Researcher: The target is the ribosomal protein L7Ae-like protein from Bacillales: MSYEKVKQAKHLSIGLKQTLKAIEQNLAQEIIIAKDADKRLTSKVIQFGAEKNLIVTYVDSMKQLGKASGIEVGAAAVAILKD

The starting nanobody, numbered sequentially along its chain, is: EVQLVESGGGLVQAGGSLRLSCAASGFTIRPNQMTWYRQAPGKEREWVAAIFRYDITAYADSVKGRFTISRDNSKNTVYLQMNSLKPEDTAVYYCNVDFLDRGGIRHNYWGQGTQVTVSS

Predicted structure:
């Protein structure tokens, strides 16, 4: 399950900005995007992930993604980083 | 064996339309990410459109409003409807699937491509 994978990840980048940076720096293994996030804000993450041919996985809720990432607010995107 | 077979390419005048198909075998396209890429001669391959879990779609800025990605799960086929075609859309179009299996192994497969040529 994608939330469980986030919870168990050794290293994460949390948030749109940090996720974009992780993609740009070739640090990301997988990108997780919340379905209920604003599509205008997440479009660059999808574009950069697709250009790098990374796995991009949707989950249903910003709230649940934030919780899985260990923060008290919602997250629109997170990157699971390479070991 | 996973196979992706693109079809529907051809020669069309600017302003015209084409519908590309990508027939998948060896896996079920739902709920997997399915993506169209294209590559013009002498240029790097660029992504065009993707369809994700929950049938969420995304498009490159250069094709928004003109192209529509969709899928028919009963035919295990992904489509790219291309309208208002421009000479700049001339390229080989590739279908791609990317997923993790139950054992955590990544599967990234490409079709052979289908040529789209848009004349002035």
């Amino acid at each position: 399950m994608s939330y469980e994978k986030v919870k168990q990840a050794k290293h994460l980048s949390i948030g749109l900005k940090q996720t974009l940076k992780a993609i740009e720096q070739n640090l990301a293994q997988e990108i997780i995007i919340a379905k209920d996030a604003d599509k205008r804000l997440t479009s660059k993450v999808i574009q950069f992930g697709a250009e790098k041919n990374l796995i991009v996985t949707y989950v249903d809720s910003m709230k649940q993604l934030g919780k899985a990432s260990g923060i008290e607010v919602g997250a629109a995107a997170v990157a699971i980083l390479k070991d | 064996e996973v196979q992706l077979v693109e079809s529907g390419g051809g020669l069309v005048q600017a302003g015209g339309s084409l519908r590309l198909s990508c027939a998948a075998s060896g896996f079920t396209i739902r709920p997997n990410q399915m993506t169209w890429y294209r590559q013009a001669p002498g240029k790097e391959r660029e992504w065009v459109a993707a369809i994700f879990r929950y049938d969420i779609t995304a498009y490159a800025d250069s094709v928004k409003g003109r192209f529509t990605i969709s899928r028919d799960n009963s035919k295990n086929t992904v489509y790219l409807q291309m309208n208002s075609l421009k000479p700049e859309d001339t390229a080989v179009y590739y279908c791609n699937v990317d997923f993790l299996d139950r054992g955590g192994i990544r599967h990234n497969y490409w079709g052979q491509g289908t040529q789209v040529t848009v004349s002035s």

Modeller: Every structure and outcome here is a computed prediction, not a laboratory measurement.

Researcher: What does Ile29Val+Tyr54Phe do? In the binder, Ile29 of CDR1 has no steady contact, while Tyr54 of CDR2 packs against target Lys35 and Tyr58.

Modeller: It ranks level with the start, which remains the incumbent. Val29 also lacks steady contact, and Phe54 keeps the same partners, suggesting that the ring matters more than its hydroxyl.

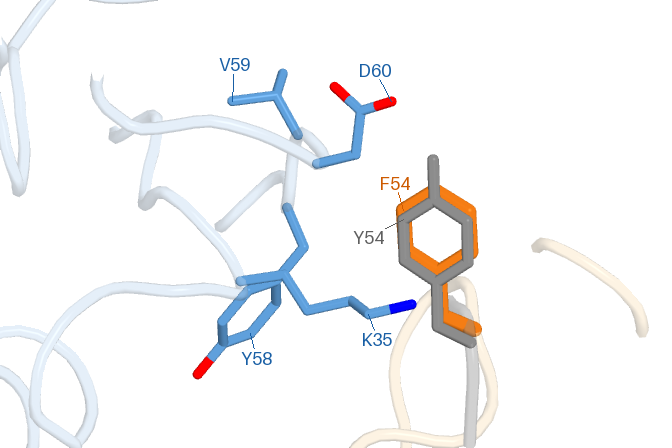
Tyr54Phe near target Lys35 and Tyr58, with the old side chain gray, the new one orange and target residues blue. Here and below, any dashes link polar atoms that lie close in one sampled model; the text counts only contacts that most of the models share.

Researcher: And Ile56Met+Leu100Ile? Binder Ile56 in CDR2 touches target Lys35 and Tyr58, and Leu100 in CDR3 touches target Ile55.

Modeller: The predicted effect is neutral, so neither is kept. Both hydrophobic replacements preserve the old contacts and apparently add little.

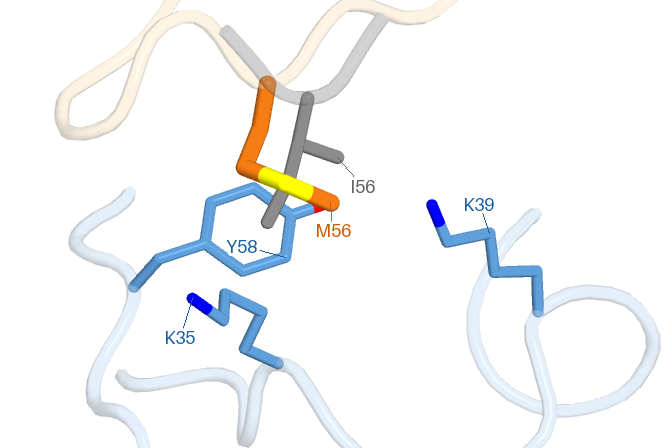
Ile56Met near target Lys35, Lys39 and Tyr58.

Researcher: What about Phe52Tyr+Leu100Tyr? Binder Phe52 in CDR2 lies against target Ile46, Val56 and Tyr58, and Leu100 against target Ile55.

Modeller: This variant is predicted to bind far better and becomes the incumbent. Tyr52 retains its partners, Tyr100 reaches target Glu30 as well as Ile55, and binder Gln33 gains a hydrogen bond to the backbone of target Leu54. Tyrosine may suit these partly polar surroundings, though neither mutation can be credited alone.

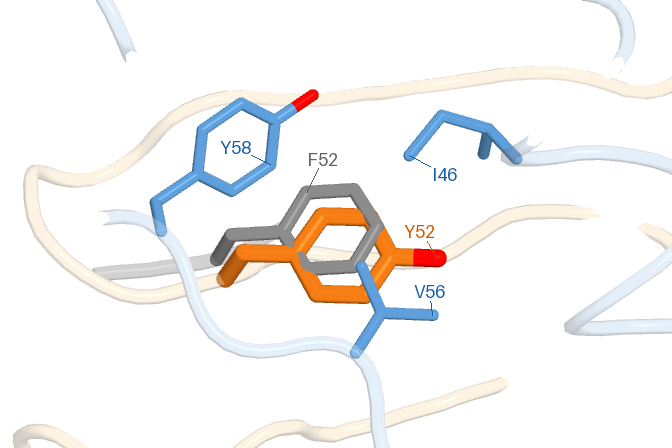
Phe52Tyr among target Ile46, Val56 and Tyr58.

Researcher: How does Tyr54Lys fare? Binder Tyr54 now touches target Lys35, Tyr58 and Val59.

Modeller: It ranks far lower and is dropped, with no reliable pose predicted. Lysine probably fails to replace the ring's packing, and it would bring a positive charge near target Lys35.

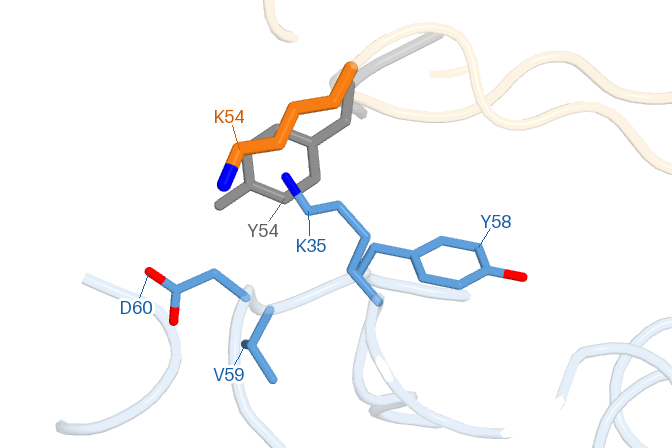
Tyr54Lys laid onto the incumbent's pose, near target Lys35, Tyr58 and Val59.

Researcher: And Gln33Asn+Tyr54Lys? Binder Gln33 in CDR1 hydrogen-bonds to the backbone of target Leu54 and Val56, and Tyr54 sits as before.

Modeller: The pair comes out far behind in the prediction and cannot be placed confidently. Lys54 alone does as much, so this says little about Asn33.

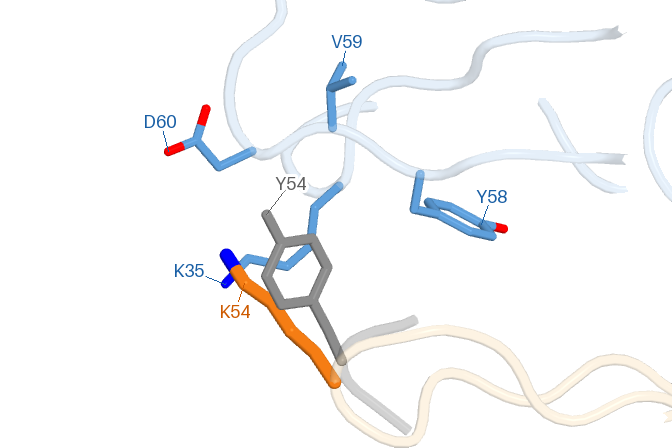
Tyr54Lys from this pair, overlaid on the incumbent's pose by target Lys35 and Tyr58.

Researcher: What of Tyr54Gln, an uncharged replacement for the ring against target Lys35, Tyr58 and Val59?

Modeller: It is expected to reduce affinity sharply, again leaving the pose uncertain. Charge is therefore unlikely to be the whole explanation, and loss of the aromatic surface fits both lysine and glutamine.

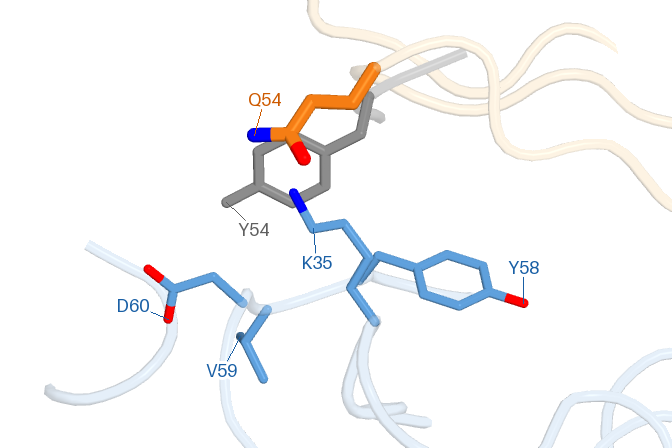
Tyr54Gln superimposed on the incumbent's pose, near target Lys35, Tyr58 and Val59.

Researcher: Then Tyr52Phe+Tyr100Phe? Binder Tyr52 contacts target Ile46, Val56 and Tyr58, while Tyr100 contacts target Glu30 and Ile55.

Modeller: The predicted effect is negative, so both tyrosines stay. The rings keep their partners, but binder Gln33 loses its bond to target Leu54. At least one hydroxyl seems useful, perhaps by helping to seat the loops.

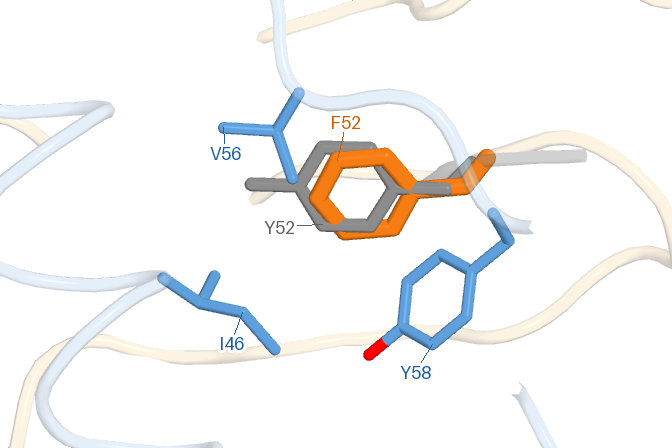
Tyr52Phe against target Ile46, Val56 and Tyr58.

Researcher: What happens with Arg53Asn+Ile56Glu in CDR2? Binder Arg53 hydrogen-bonds to target Ser2 and the Tyr58 backbone, and Ile56 rests on target Lys35 and Tyr58.

Modeller: It ranks far higher and takes over as the incumbent. Binder Asn53 gives up Ser2 but keeps the backbone bond and packs against target Tyr58. Glu56 preserves the old packing and adds a salt bridge to target Lys39. A more negative loop plausibly suits these lysines, although each mutation's share is unknown.

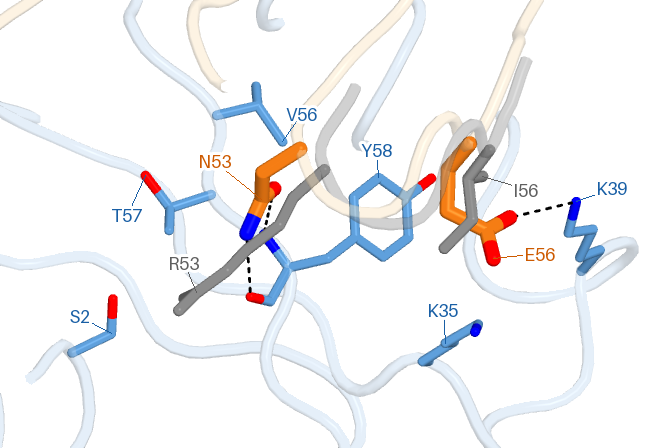
Arg53Asn+Ile56Glu with target Ser2, Lys35, Lys39 and Tyr58.

Researcher: And Tyr54Pro+Tyr100Asp? The binder's Tyr54 covers target Lys35, Tyr58 and Val59, and its Tyr100 covers target Glu30 and Ile55.

Modeller: This variant is predicted to bind much worse and has no dependable pose. Both rings disappear, proline may distort CDR2, and aspartate could repel target Glu30. Either mutation might be responsible.

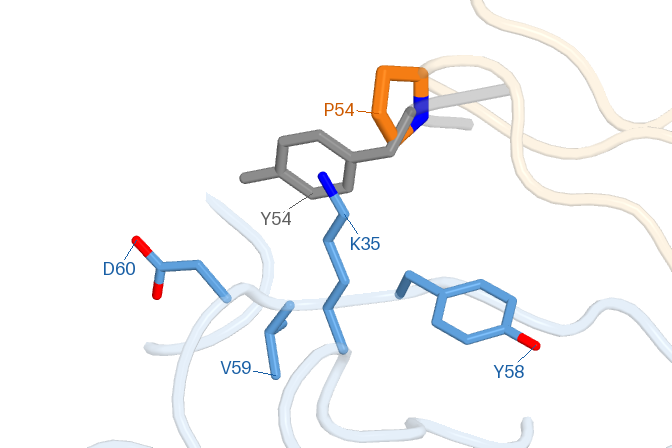
Tyr54Pro laid onto the incumbent's pose, beside target Lys35, Tyr58 and Val59.

Researcher: How about Asn53Tyr+Arg106His? Binder Asn53 packs on target Tyr58 and bonds to its backbone. Arg106 in CDR3 bonds to the backbone of the target's own Asn53 and touches target Ile55.

Modeller: The predicted effect is strongly negative, and the binding mode is unresolved. Tyrosine might crowd the target strand, or histidine might lack arginine's reach.

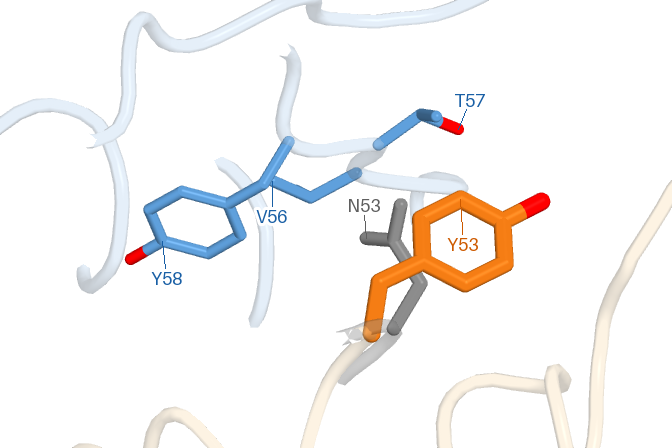
Binder Asn53Tyr overlaid on the incumbent's pose, along target Val56, Thr57 and Tyr58.

Researcher: What does Ala58Lys+Phe99Trp give? Binder Ala58 in CDR2 only grazes target Ile46, and Phe99 in CDR3 just brushes target Ile55.

Modeller: It ranks much lower, without a trustworthy pose. Such light contacts don't explain the drop, though either larger side chain may be hard to accommodate.

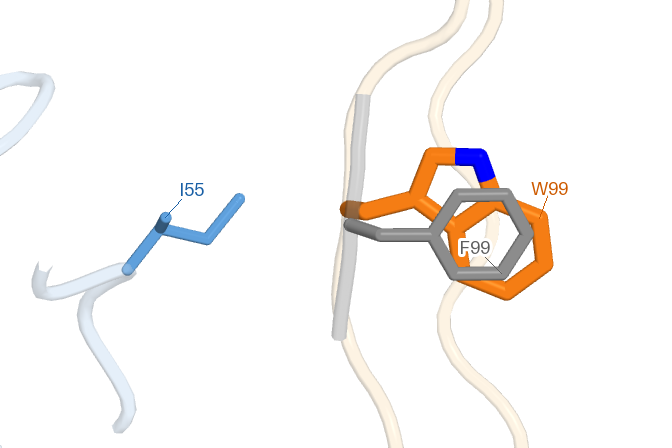
Phe99Trp superimposed on the incumbent's pose, near target Ile55.

Researcher: And Tyr54Lys with Asn53 and Glu56 now in the binder? Tyr54 still meets target Lys35, Tyr58 and Val59.

Modeller: It comes out far behind in the prediction, with no convincing placement. The altered neighbours apparently cannot compensate for the missing ring.

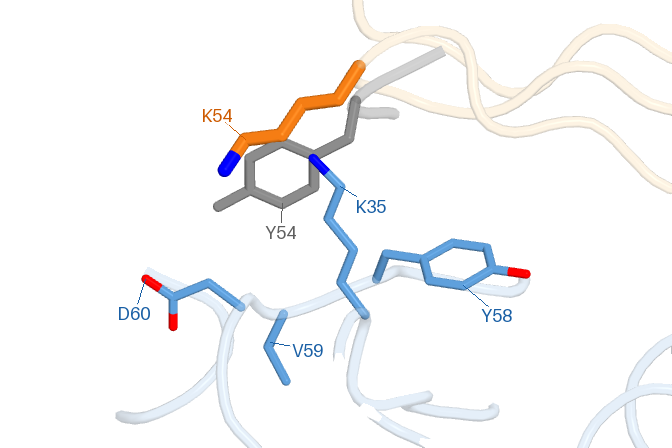
Tyr54Lys laid onto the current incumbent's pose, near target Lys35, Tyr58 and Val59.

Researcher: What about Gln33Asn alone? Binder Gln33 bonds to the backbone of target Leu54 and Val56.

Modeller: It is expected to reduce affinity, so glutamine stays. Asn33 holds Val56 but loses Leu54, probably because its amide sits on a shorter side chain.

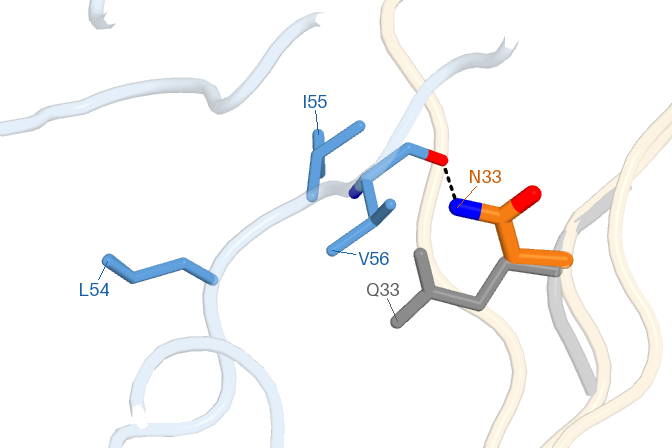
Gln33Asn beside target Leu54, Ile55 and Val56.

Researcher: And Phe99Leu, where the binder's ring makes only glancing contact with target Ile55?

Modeller: It ranks far lower and is discarded. Leu99 has no steady target contact, although binder Tyr37 gains packing on target Asn53 and Tyr100 a hydrogen bond to target Glu30. These contacts don't account for the loss; Phe99 may support the shape of CDR3.

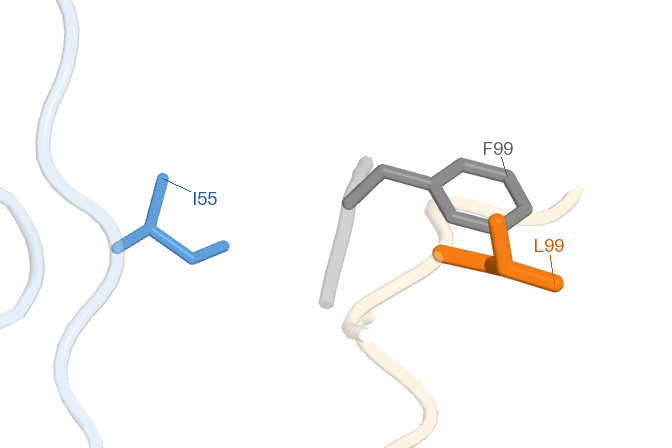
Phe99Leu near target Ile55.

Researcher: How does Asp98Asn do? Binder Asp98 in CDR3 packs against target Ile55.

Modeller: It is predicted to bind better and becomes the incumbent. Asn98 keeps that packing and adds a hydrogen bond to the backbone of target Asn53. The likely reason is that an amide can donate to a backbone carbonyl, whereas a carboxylate cannot.

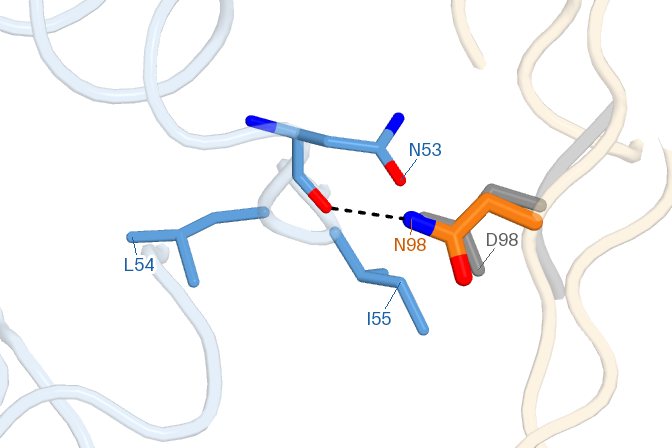
Asp98Asn beside target Asn53, Leu54 and Ile55.

Researcher: What of Tyr52Ile+Asn98Phe? Binder Tyr52 spans target Ile46, Val56 and Tyr58, while Asn98 bonds to the target Asn53 backbone and touches Ile55.

Modeller: The predicted effect is large and negative. Ile52 reaches only target Val56, and Phe98 packs on target Asn53 and Ile55 without the hydrogen bond. Binder Tyr37 and Asn96 lose their bonds to target Ala50 and Asn53, respectively. New contacts, such as binder Trp47 on target Glu51, suggest a shifted, poorer fit.

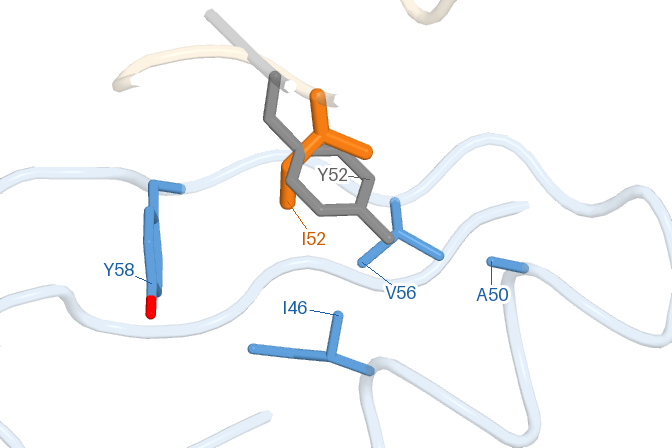
Tyr52Ile among target Ile46, Ala50, Val56 and Tyr58.

Researcher: And Asn96Thr+Asn108Asp? Both CDR3 asparagines hydrogen-bond to target Asn53.

Modeller: The pair ranks lower and is not kept. Thr96 has no stable contact, Asp108 scarcely meets target Asn53, and binder Asn98 loses its backbone bond there too. These amides seem to work as a network.

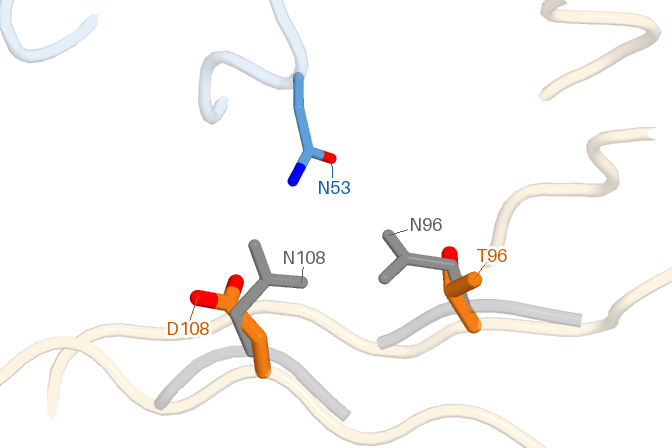
Asn96Thr+Asn108Asp around target Asn53.

Researcher: What does Tyr52Gly do to the binder position that sits on target Ile46, Val56 and Tyr58?

Modeller: It is expected to reduce affinity greatly. Gly52 only skims target Tyr58. Binder Gln33 trades its backbone bonds for packing on target Val56 and a bond to target Tyr58, while binder Glu56 leaves target Lys35. The ring probably both fills this patch and positions its neighbours.

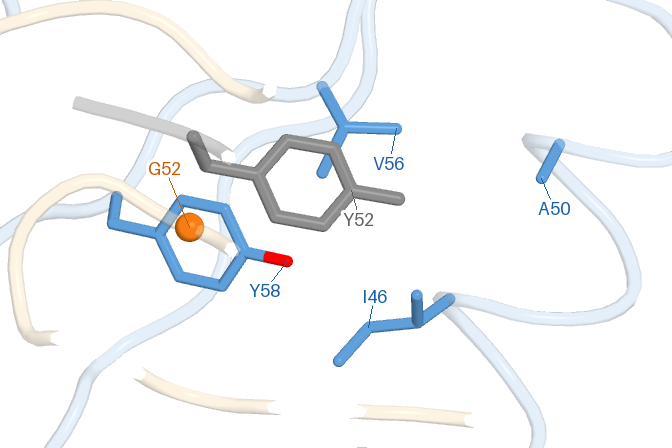
Tyr52Gly near target Ile46, Ala50, Val56 and Tyr58.

Researcher: Which design is best overall?

Modeller: The one carrying Phe52Tyr+Arg53Asn+Ile56Glu+Asp98Asn+Leu100Tyr, which ranks far above the start and has a confidently predicted interface: EVQLVESGGGLVQAGGSLRLSCAASGFTIRPNQMTWYRQAPGKEREWVAAIYNYDETAYADSVKGRFTISRDNSKNTVYLQMNSLKPEDTAVYYCNVNFYDRGGIRHNYWGQGTQVTVSS

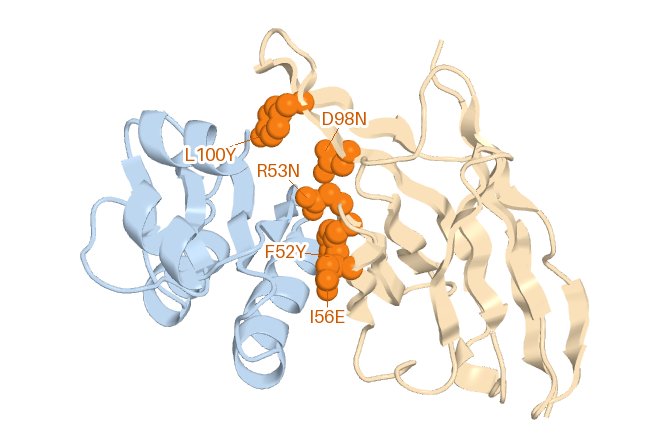
The final complex, with the target pale blue, the binder pale orange and side chains that differ from the start as orange spheres.

Researcher: What does this target want from a binder?

Modeller: The predictions favor aromatic packing alongside hydrogen bonds to the target backbone. In CDR2, that means tyrosine at 52 over target Ile46, Val56 and Tyr58, and an aromatic ring at 54 against target Lys35 and Tyr58. Binder Asn53 and Glu56 are favored as a pair, bonding to the target's Tyr58 backbone and Lys39, respectively. Position 33 suits glutamine, long enough to reach target Leu54 and Val56.

In CDR3, they favor Asn96, Asn98, Arg106 and Asn108 around target Asn53, with Phe99 retained and Tyr100, which ends up against target Gln29 and Ile55. Framework Tyr37 bonds to target Ala50 and Asn53, and Trp47 covers the helix at target Ile46, Gln47 and Ala50, though neither is varied here.

The predictions disfavor removing the ring at binder position 52, 54 or 99, shortening Gln33, or putting aspartate back at 98. Bulkier residues at 58 and 99, tyrosine at 53, histidine at 106 and aspartate at 100 or 108 are suspect too, but appear only in paired mutations.